The target was the ribosomal subunit interface protein from Cellvibrionaceae.

Target sequence: MQINLSGHHVEVTEALRQCVHAKLSKVFSHNPSLSSISVVLNVEPKQQSVEMITQFMGTQVAIRAVAQDLYEAIPSAAKKLEAALKHRKGQVKSHGNTRVSDNITDGLSVAANVSDEEVNNVA

Starting binder sequence: SVLEELIRVLREAIRSGDFRPFRRLFRRRLRRAGNPRRFLKRFLRLFYRFVERNPNNEELRRILKELQELEDEIDEEEEAEEEAASQ

Here is the predicted structure of the unmutated complex.
């Protein structure tokens, strides 16, 4: 498990590291094929955000969460990341059937920078 | 409110160095919470702030680790129940 954590306009405190590690440890546990996740914490005057980028099943998955503070944004980002990975896993399995979960993809796949054509895995 | 009472007892624990009243109160409130997962997550968000403001307090860091482990246990229990119910 490898977490590349950096901060833009924020000092990465031990509390922030502990929060990120606690939330991403579950993501790695549920998705053992992951090797690393890159995390960027950003603080601006009116909002705080977290970006997470990883490689999953041959594609890049990227998500972003925004909140009033990082201790809210980090759990939200981890939840979005796990949902995006779960959706990608279900999409690969169901390539022979294209109607599954169309409503789930609208909000979660917006941040994904993905080439589905590189993954040809029919169940 | 329950969160206000917990915050007040936590501040006293930090001031005095005795966390036993806080630990006892927290366990009781968690057991009696209508939604223990939601209660824990709300409290944790506030608790991280106390850890940040008191970086030299080792007991706060130990409590943080315990709360994170408890959160994981509760989340795993709910996931297992949802899996069983869907079968």

All structures and effects on binding described here were predicted by computation, not measured.

## Design 1: E71K, D75A

Binder Glu71 and Asp75, on helix 4, formed salt bridges with target Lys23 and Lys26, respectively. The predicted outcome of E71K with D75A was a large loss of binding. No reliable pose emerged. Removing both acids and adding a lysine probably suited this positive patch poorly.

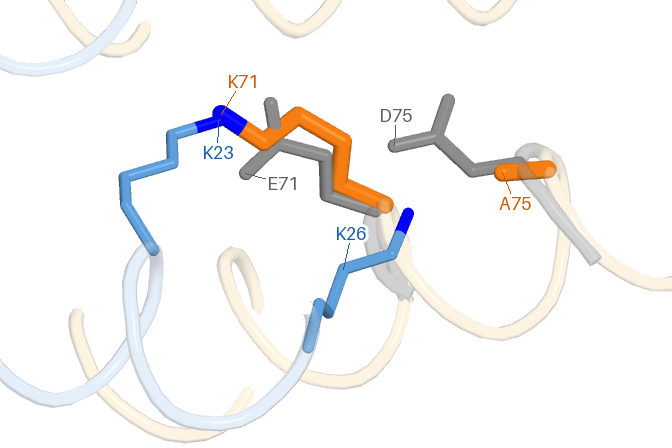
E71K and D75A overlaid on the parent's pose near target Lys23 and Lys26, with old side chains gray, new ones orange and target residues blue. These views use one predicted model apiece and draw its polar contacts as dashes; the description keeps to bonds found in a majority of the models.

## Design 2: D75F

D75F alone replaced the acid paired with target Lys26. Modelled in complex, the variant seemed a weaker binder. The phenylalanine only grazed Lys26, apparently too little to make up for the missing charge.

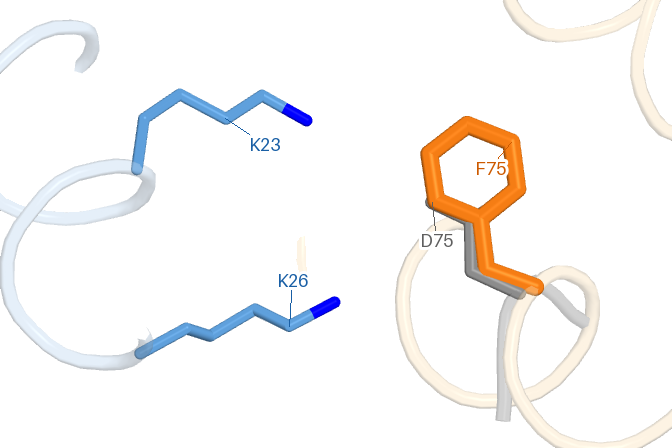
D75F near target Lys23 and Lys26, with the parent overlaid on the new pose.

## Design 3: Q68K, D75N, E79D

On helix 4, Gln68 hydrogen-bonded to the backbone of target Gln18 and lay against target Ala22. Asp75 paired with target Lys26, while Glu79 brushed target Lys26 and His30. The computed verdict on Q68K, D75N and E79D was a heavy loss. The binder had no dependable placement, perhaps because it had again become more positive opposite the target's lysines.

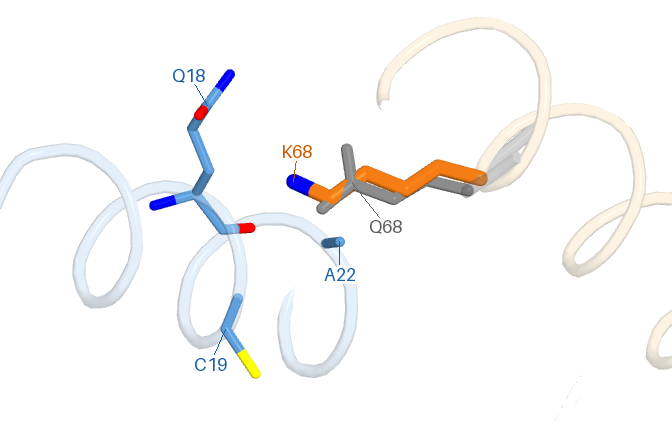
Q68K overlaid on the parent's pose beside target Gln18, Cys19 and Ala22.

## Design 4: R45N, L64A, Q68R

Arg45, on binder helix 3, formed salt bridges with target Asp69 and Glu72 and rested on target Tyr71. Binder Leu64 and Gln68 both touched target Gln18. As modelled, R45N, L64A and Q68R were a major setback for binding. The pose was unresolved, and with contacts altered on both helices, no single edit could be blamed.

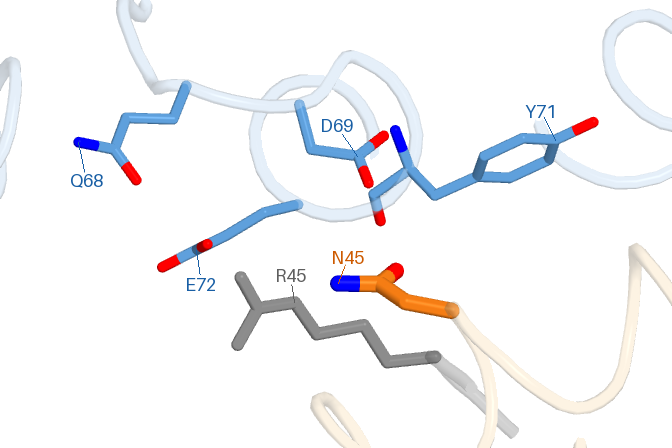
R45N beside target Gln68, Asp69, Tyr71 and Glu72.

## Design 5: E52M, R61Q, L64V

Binder Glu52 hydrogen-bonded to target Tyr71, Arg61 had no consistent partner, and Leu64 leaned on target Gln18. With E52M, R61Q and L64V, predicted binding trailed far behind that of the parent sequence. No trustworthy pose was found. Methionine's poor hydrogen bonding and valine's shorter reach may both have contributed.

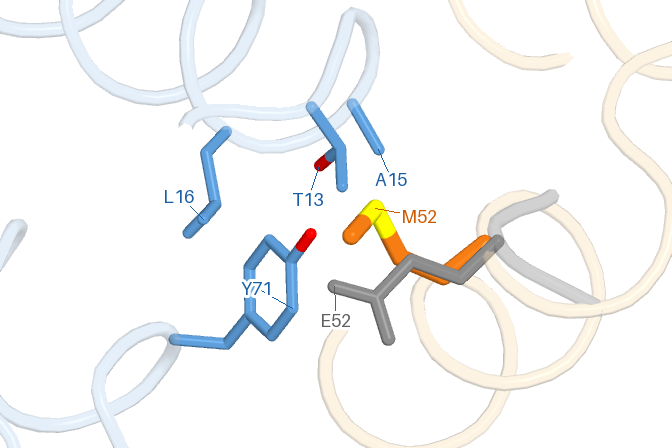
E52M overlaid on the parent's pose near target Thr13, Ala15, Leu16 and Tyr71.

## Design 6: E52D, D72F

E52D shortened the acid bonded to target Tyr71, and D72F replaced an aspartate lying against target Lys26. The predicted outcome was a gain in binding, and this design became the parent sequence. Binder Asp52 hydrogen-bonded to both target Thr13 and Tyr71, Phe72 lay against Lys26, and binder Glu76 gained a hydrogen bond to target His30. The shorter acid may have fitted better between two hydroxyls, and the ring may have suited the lysine's hydrocarbon stem, but the edits were not separated.

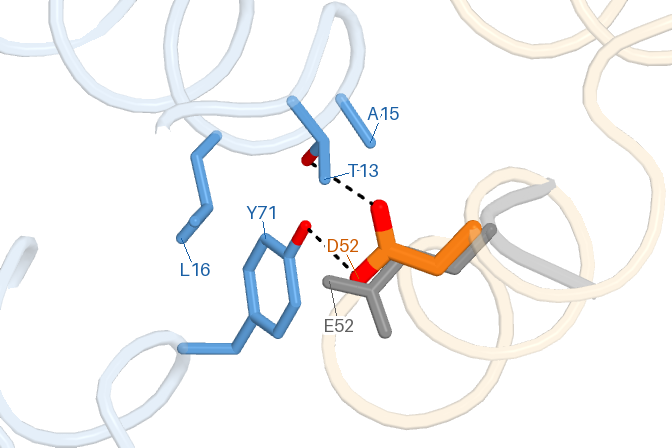
E52D among target Thr13, Ala15, Leu16 and Tyr71.

## Design 7: Q68M

Q68M replaced the amide that bonded to the backbone of target Gln18 and touched target Ala22. In the model, the variant appeared a much weaker binder. Methionine touched both residues without the hydrogen bond, and the salt bridge to target Lys26 passed from binder Asp75 to Glu76. A flexible, nonpolar chain may have fitted poorly here, though the contacts did not explain so large a drop.

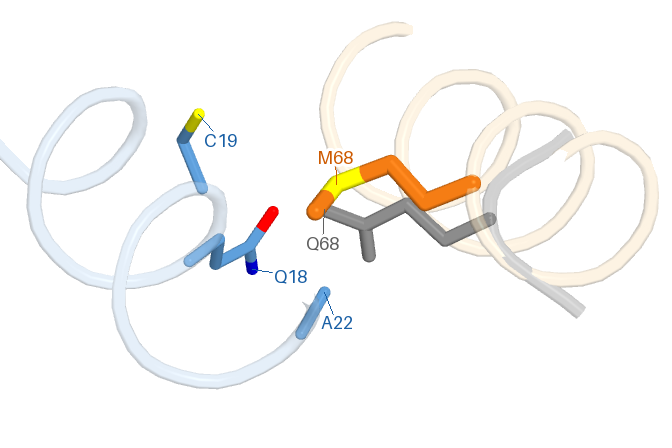
Q68M beside target Gln18, Cys19 and Ala22.

## Design 8: D52N, E71L, E76Y

Binder Asp52 bonded to target Thr13 and Tyr71, Glu71 to target Lys23, and Glu76 to target His30. For D52N, E71L and E76Y, the computed verdict was a severe loss. The complex had no convincing arrangement, plausibly because three interface acids were neutralized at once.

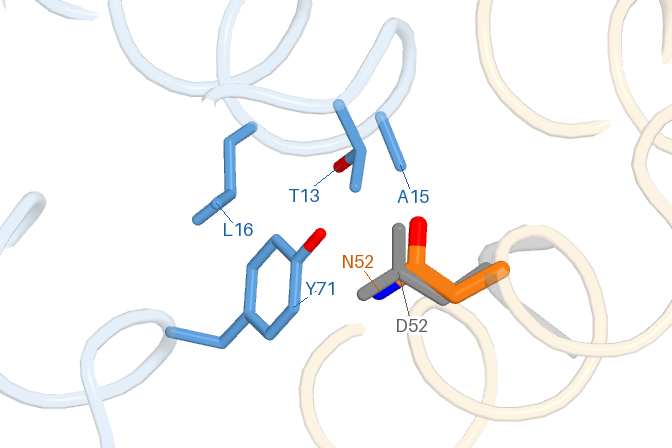
D52N overlaid on the parent's pose near target Thr13, Ala15, Leu16 and Tyr71.

## Design 9: Q68H

Q68H put an imidazole ring in place of the glutamine contacting target Gln18 and Ala22. By prediction, it was a gain for binding, and it was carried forward. His68 rested on both residues without the old hydrogen bond. Binder Arg61 now reached target Glu14, Leu64 reached target Ala15, and Lys65 made a backbone hydrogen bond with Gln18, although binder Tyr48 left Ala15. Since methionine also lacked the original bond, the compact, polar ring probably helped by seating helix 4 better.

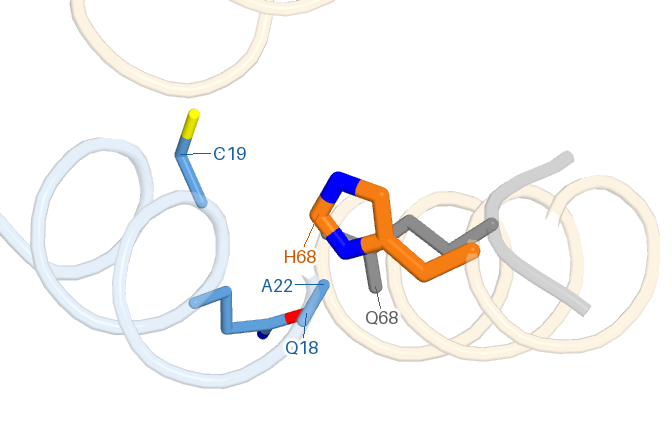
Q68H beside target Gln18, Cys19 and Ala22.

## Design 10: E71I, F72L, E76L

Binder Glu71 paired with target Lys23, Phe72 lay on target Lys26, and Glu76 engaged target Lys26 and His30. After E71I, F72L and E76L, expected binding fell short of the parent sequence's. Ile71 had no stable partner, Leu72 stayed on Lys26, and Leu76 only skimmed target Ser29. The hydrophobic replacements apparently offered little in return for two salt bridges.

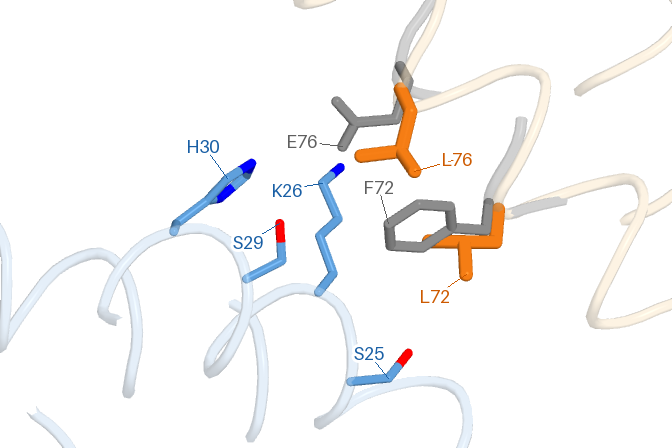
F72L and E76L near target Ser25, Lys26, Ser29 and His30.

## Design 11: Y48M

Y48M removed a helix 3 ring that sat against target Cys19 and Tyr71. The predicted outcome was a loss of binding. Methionine kept both partners, but binder Arg37 now lay near the like-charged target Lys26. A broad aromatic ring probably filled this site better than a slender chain.

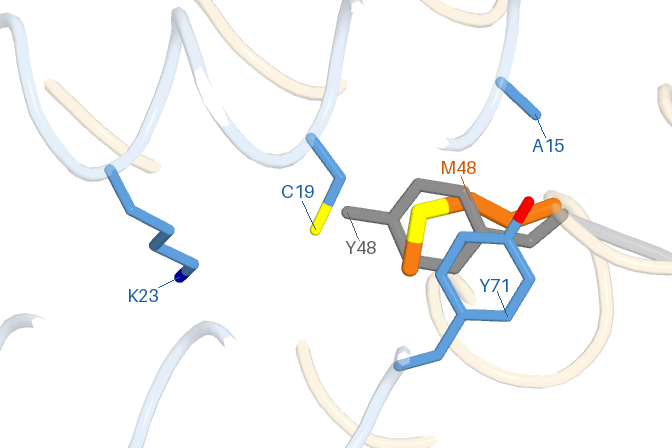
Y48M among target Ala15, Cys19, Lys23 and Tyr71.

## Design 12: Y48E, R61H, E71Y

Binder Tyr48 touched target Cys19 and Tyr71, Arg61 touched target Glu14, and Glu71 paired with target Lys23. The modelled Y48E, R61H and E71Y variant seemed a weaker binder. Its pose shifted: binder Glu48 and the new tyrosine both hydrogen-bonded to target Tyr71, while His61 hardly reached Glu14. Binder Arg37 and Lys41 gained salt bridges to target Glu72 and Asp69, respectively. These evidently did not offset the losses, which included the Lys23 pairing and binder Asp52's bond to target Tyr71.

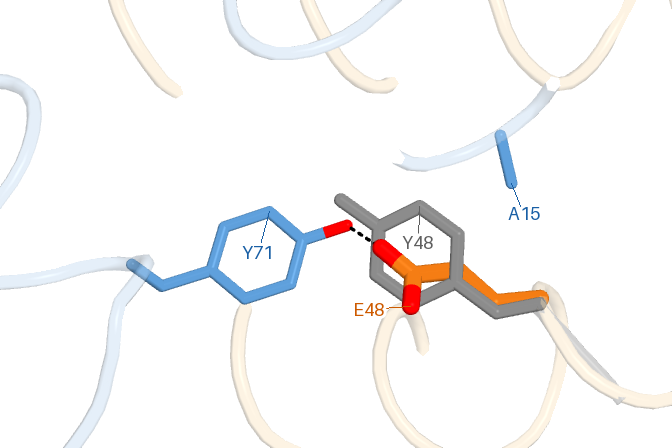
Y48E near target Ala15 and Tyr71, with the parent overlaid on the new pose.

## Design 13: L64Y

L64Y enlarged a helix 4 residue nestled against target Ala15 and Gln18. The computed verdict was a large loss. Tyrosine kept both contacts and bonded to the Ala15 backbone. However, binder Tyr48 lost target Cys19, and binder Lys65 and His68 lost their Gln18 contacts, with His68 gaining Cys19. The extra bulk probably displaced its neighbours.

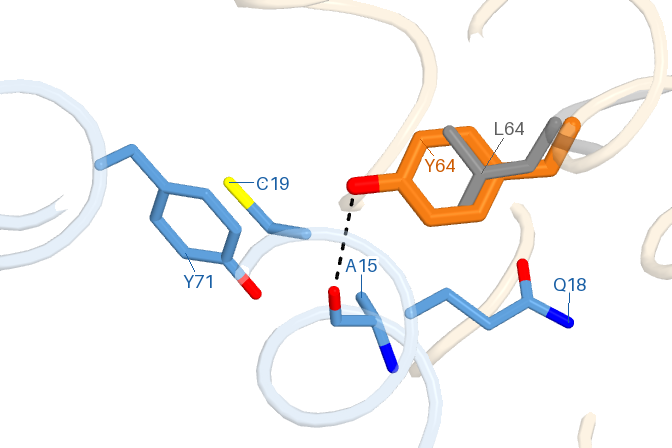
L64Y near target Ala15, Gln18, Cys19 and Tyr71.

## Design 14: L46I, D75E, E76D

Binder Leu46 had no regular target contact, Asp75 and Glu76 both paired with target Lys26, and Glu76 also bonded to target His30. As predicted, L46I, D75E and E76D improved binding, giving the next parent sequence. Ile46 remained out of contact, Glu75 lay against Lys26, and Asp76 kept a salt bridge to it. Binder Phe72 added a backbone hydrogen bond with Lys26, and binder Lys41 no longer sat near target Lys23. Swapping the acids' lengths may have improved the fit while preserving charge, though no edit was isolated.

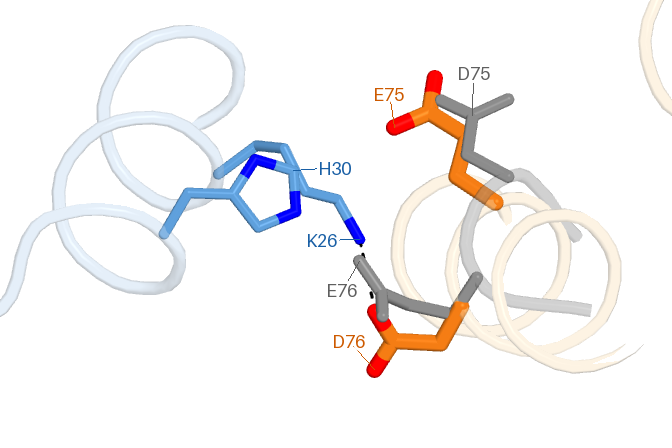
D75E and E76D near target Lys26 and His30.

## Design 15: Y48Q, L64R

Binder Tyr48 covered target Cys19 and Tyr71, and Leu64 covered target Ala15 and Gln18. With Y48Q and L64R, predicted binding lagged far behind that of the parent sequence. No credible pose remained, suggesting that flexible polar chains were poor substitutes at these packing positions.

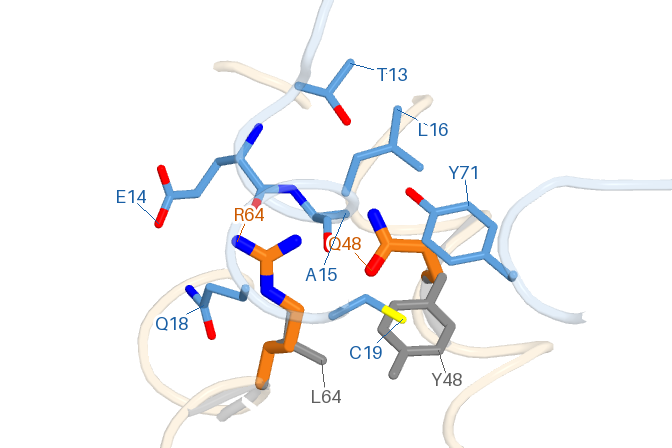
Y48Q and L64R overlaid on the parent's pose near target Ala15, Gln18, Cys19 and Tyr71.

## Design 16: R61W, F72L, E79L

Binder Arg61 contacted target Glu14 and Gln18, Phe72 spanned target Ser25 and Lys26, and Glu79 bonded to target Lys26 and His30. The predicted outcome of R61W, F72L and E79L was a loss of binding. Trp61 lay on target Glu14 and Ala15, Leu72 kept only Lys26, and Leu79 lost contact. Binder Leu64 and Lys65 also lost their hold around Gln18. The bulky tryptophan may have crowded one end of helix 4 while the leucines loosened the other.

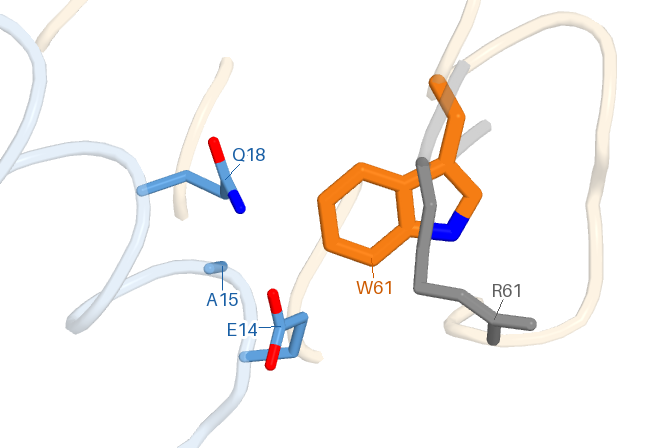
R61W beside target Glu14, Ala15 and Gln18.

## The resulting binder

Design 14 was the best overall, carrying L46I, E52D, Q68H, D72F, D75E and E76D. It was predicted to bind far better than the starting design, with a confidently modelled interface.

Final sequence: SVLEELIRVLREAIRSGDFRPFRRLFRRRLRRAGNPRRFLKRFLRIFYRFVDRNPNNEELRRILKELHELEFEIEDEEEAEEEAASQ

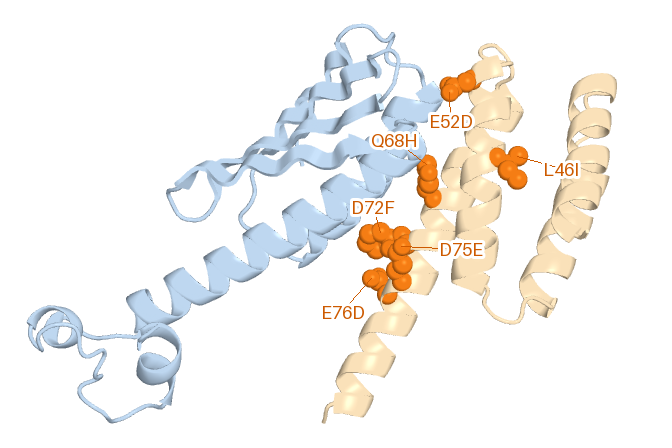
The final complex, with the target pale blue, the binder pale orange and side chains that differ from the start shown as orange spheres.

## What the predictions favored

On binder helix 3, the predictions favored aromatic Tyr48 against target Cys19 and Tyr71, and a short acid, Asp52, between target Thr13 and Tyr71. Binder Arg45 lay on target Tyr71 and Glu72, and Arg49 paired with target Asp69, though neither was tested alone.

On helix 4, they favored medium-sized, hydrophobic Leu64 against target Ala15 and Gln18, followed by compact His68 over target Gln18 and Ala22. Further along, the preferred arrangement had binder Glu71 paired with target Lys23, and binder Phe72, Glu75, Asp76 and Glu79 gathered around target Lys26. Support for most of this cluster came from combined edits.

The changes to avoid were methionine at binder position 48 or 68, tyrosine at 64, and removal of the acids facing the target's lysines. Every design that removed one of those salt-bridging acids was predicted to bind less well, and new hydrogen bonds did not compensate when neighbouring contacts were lost.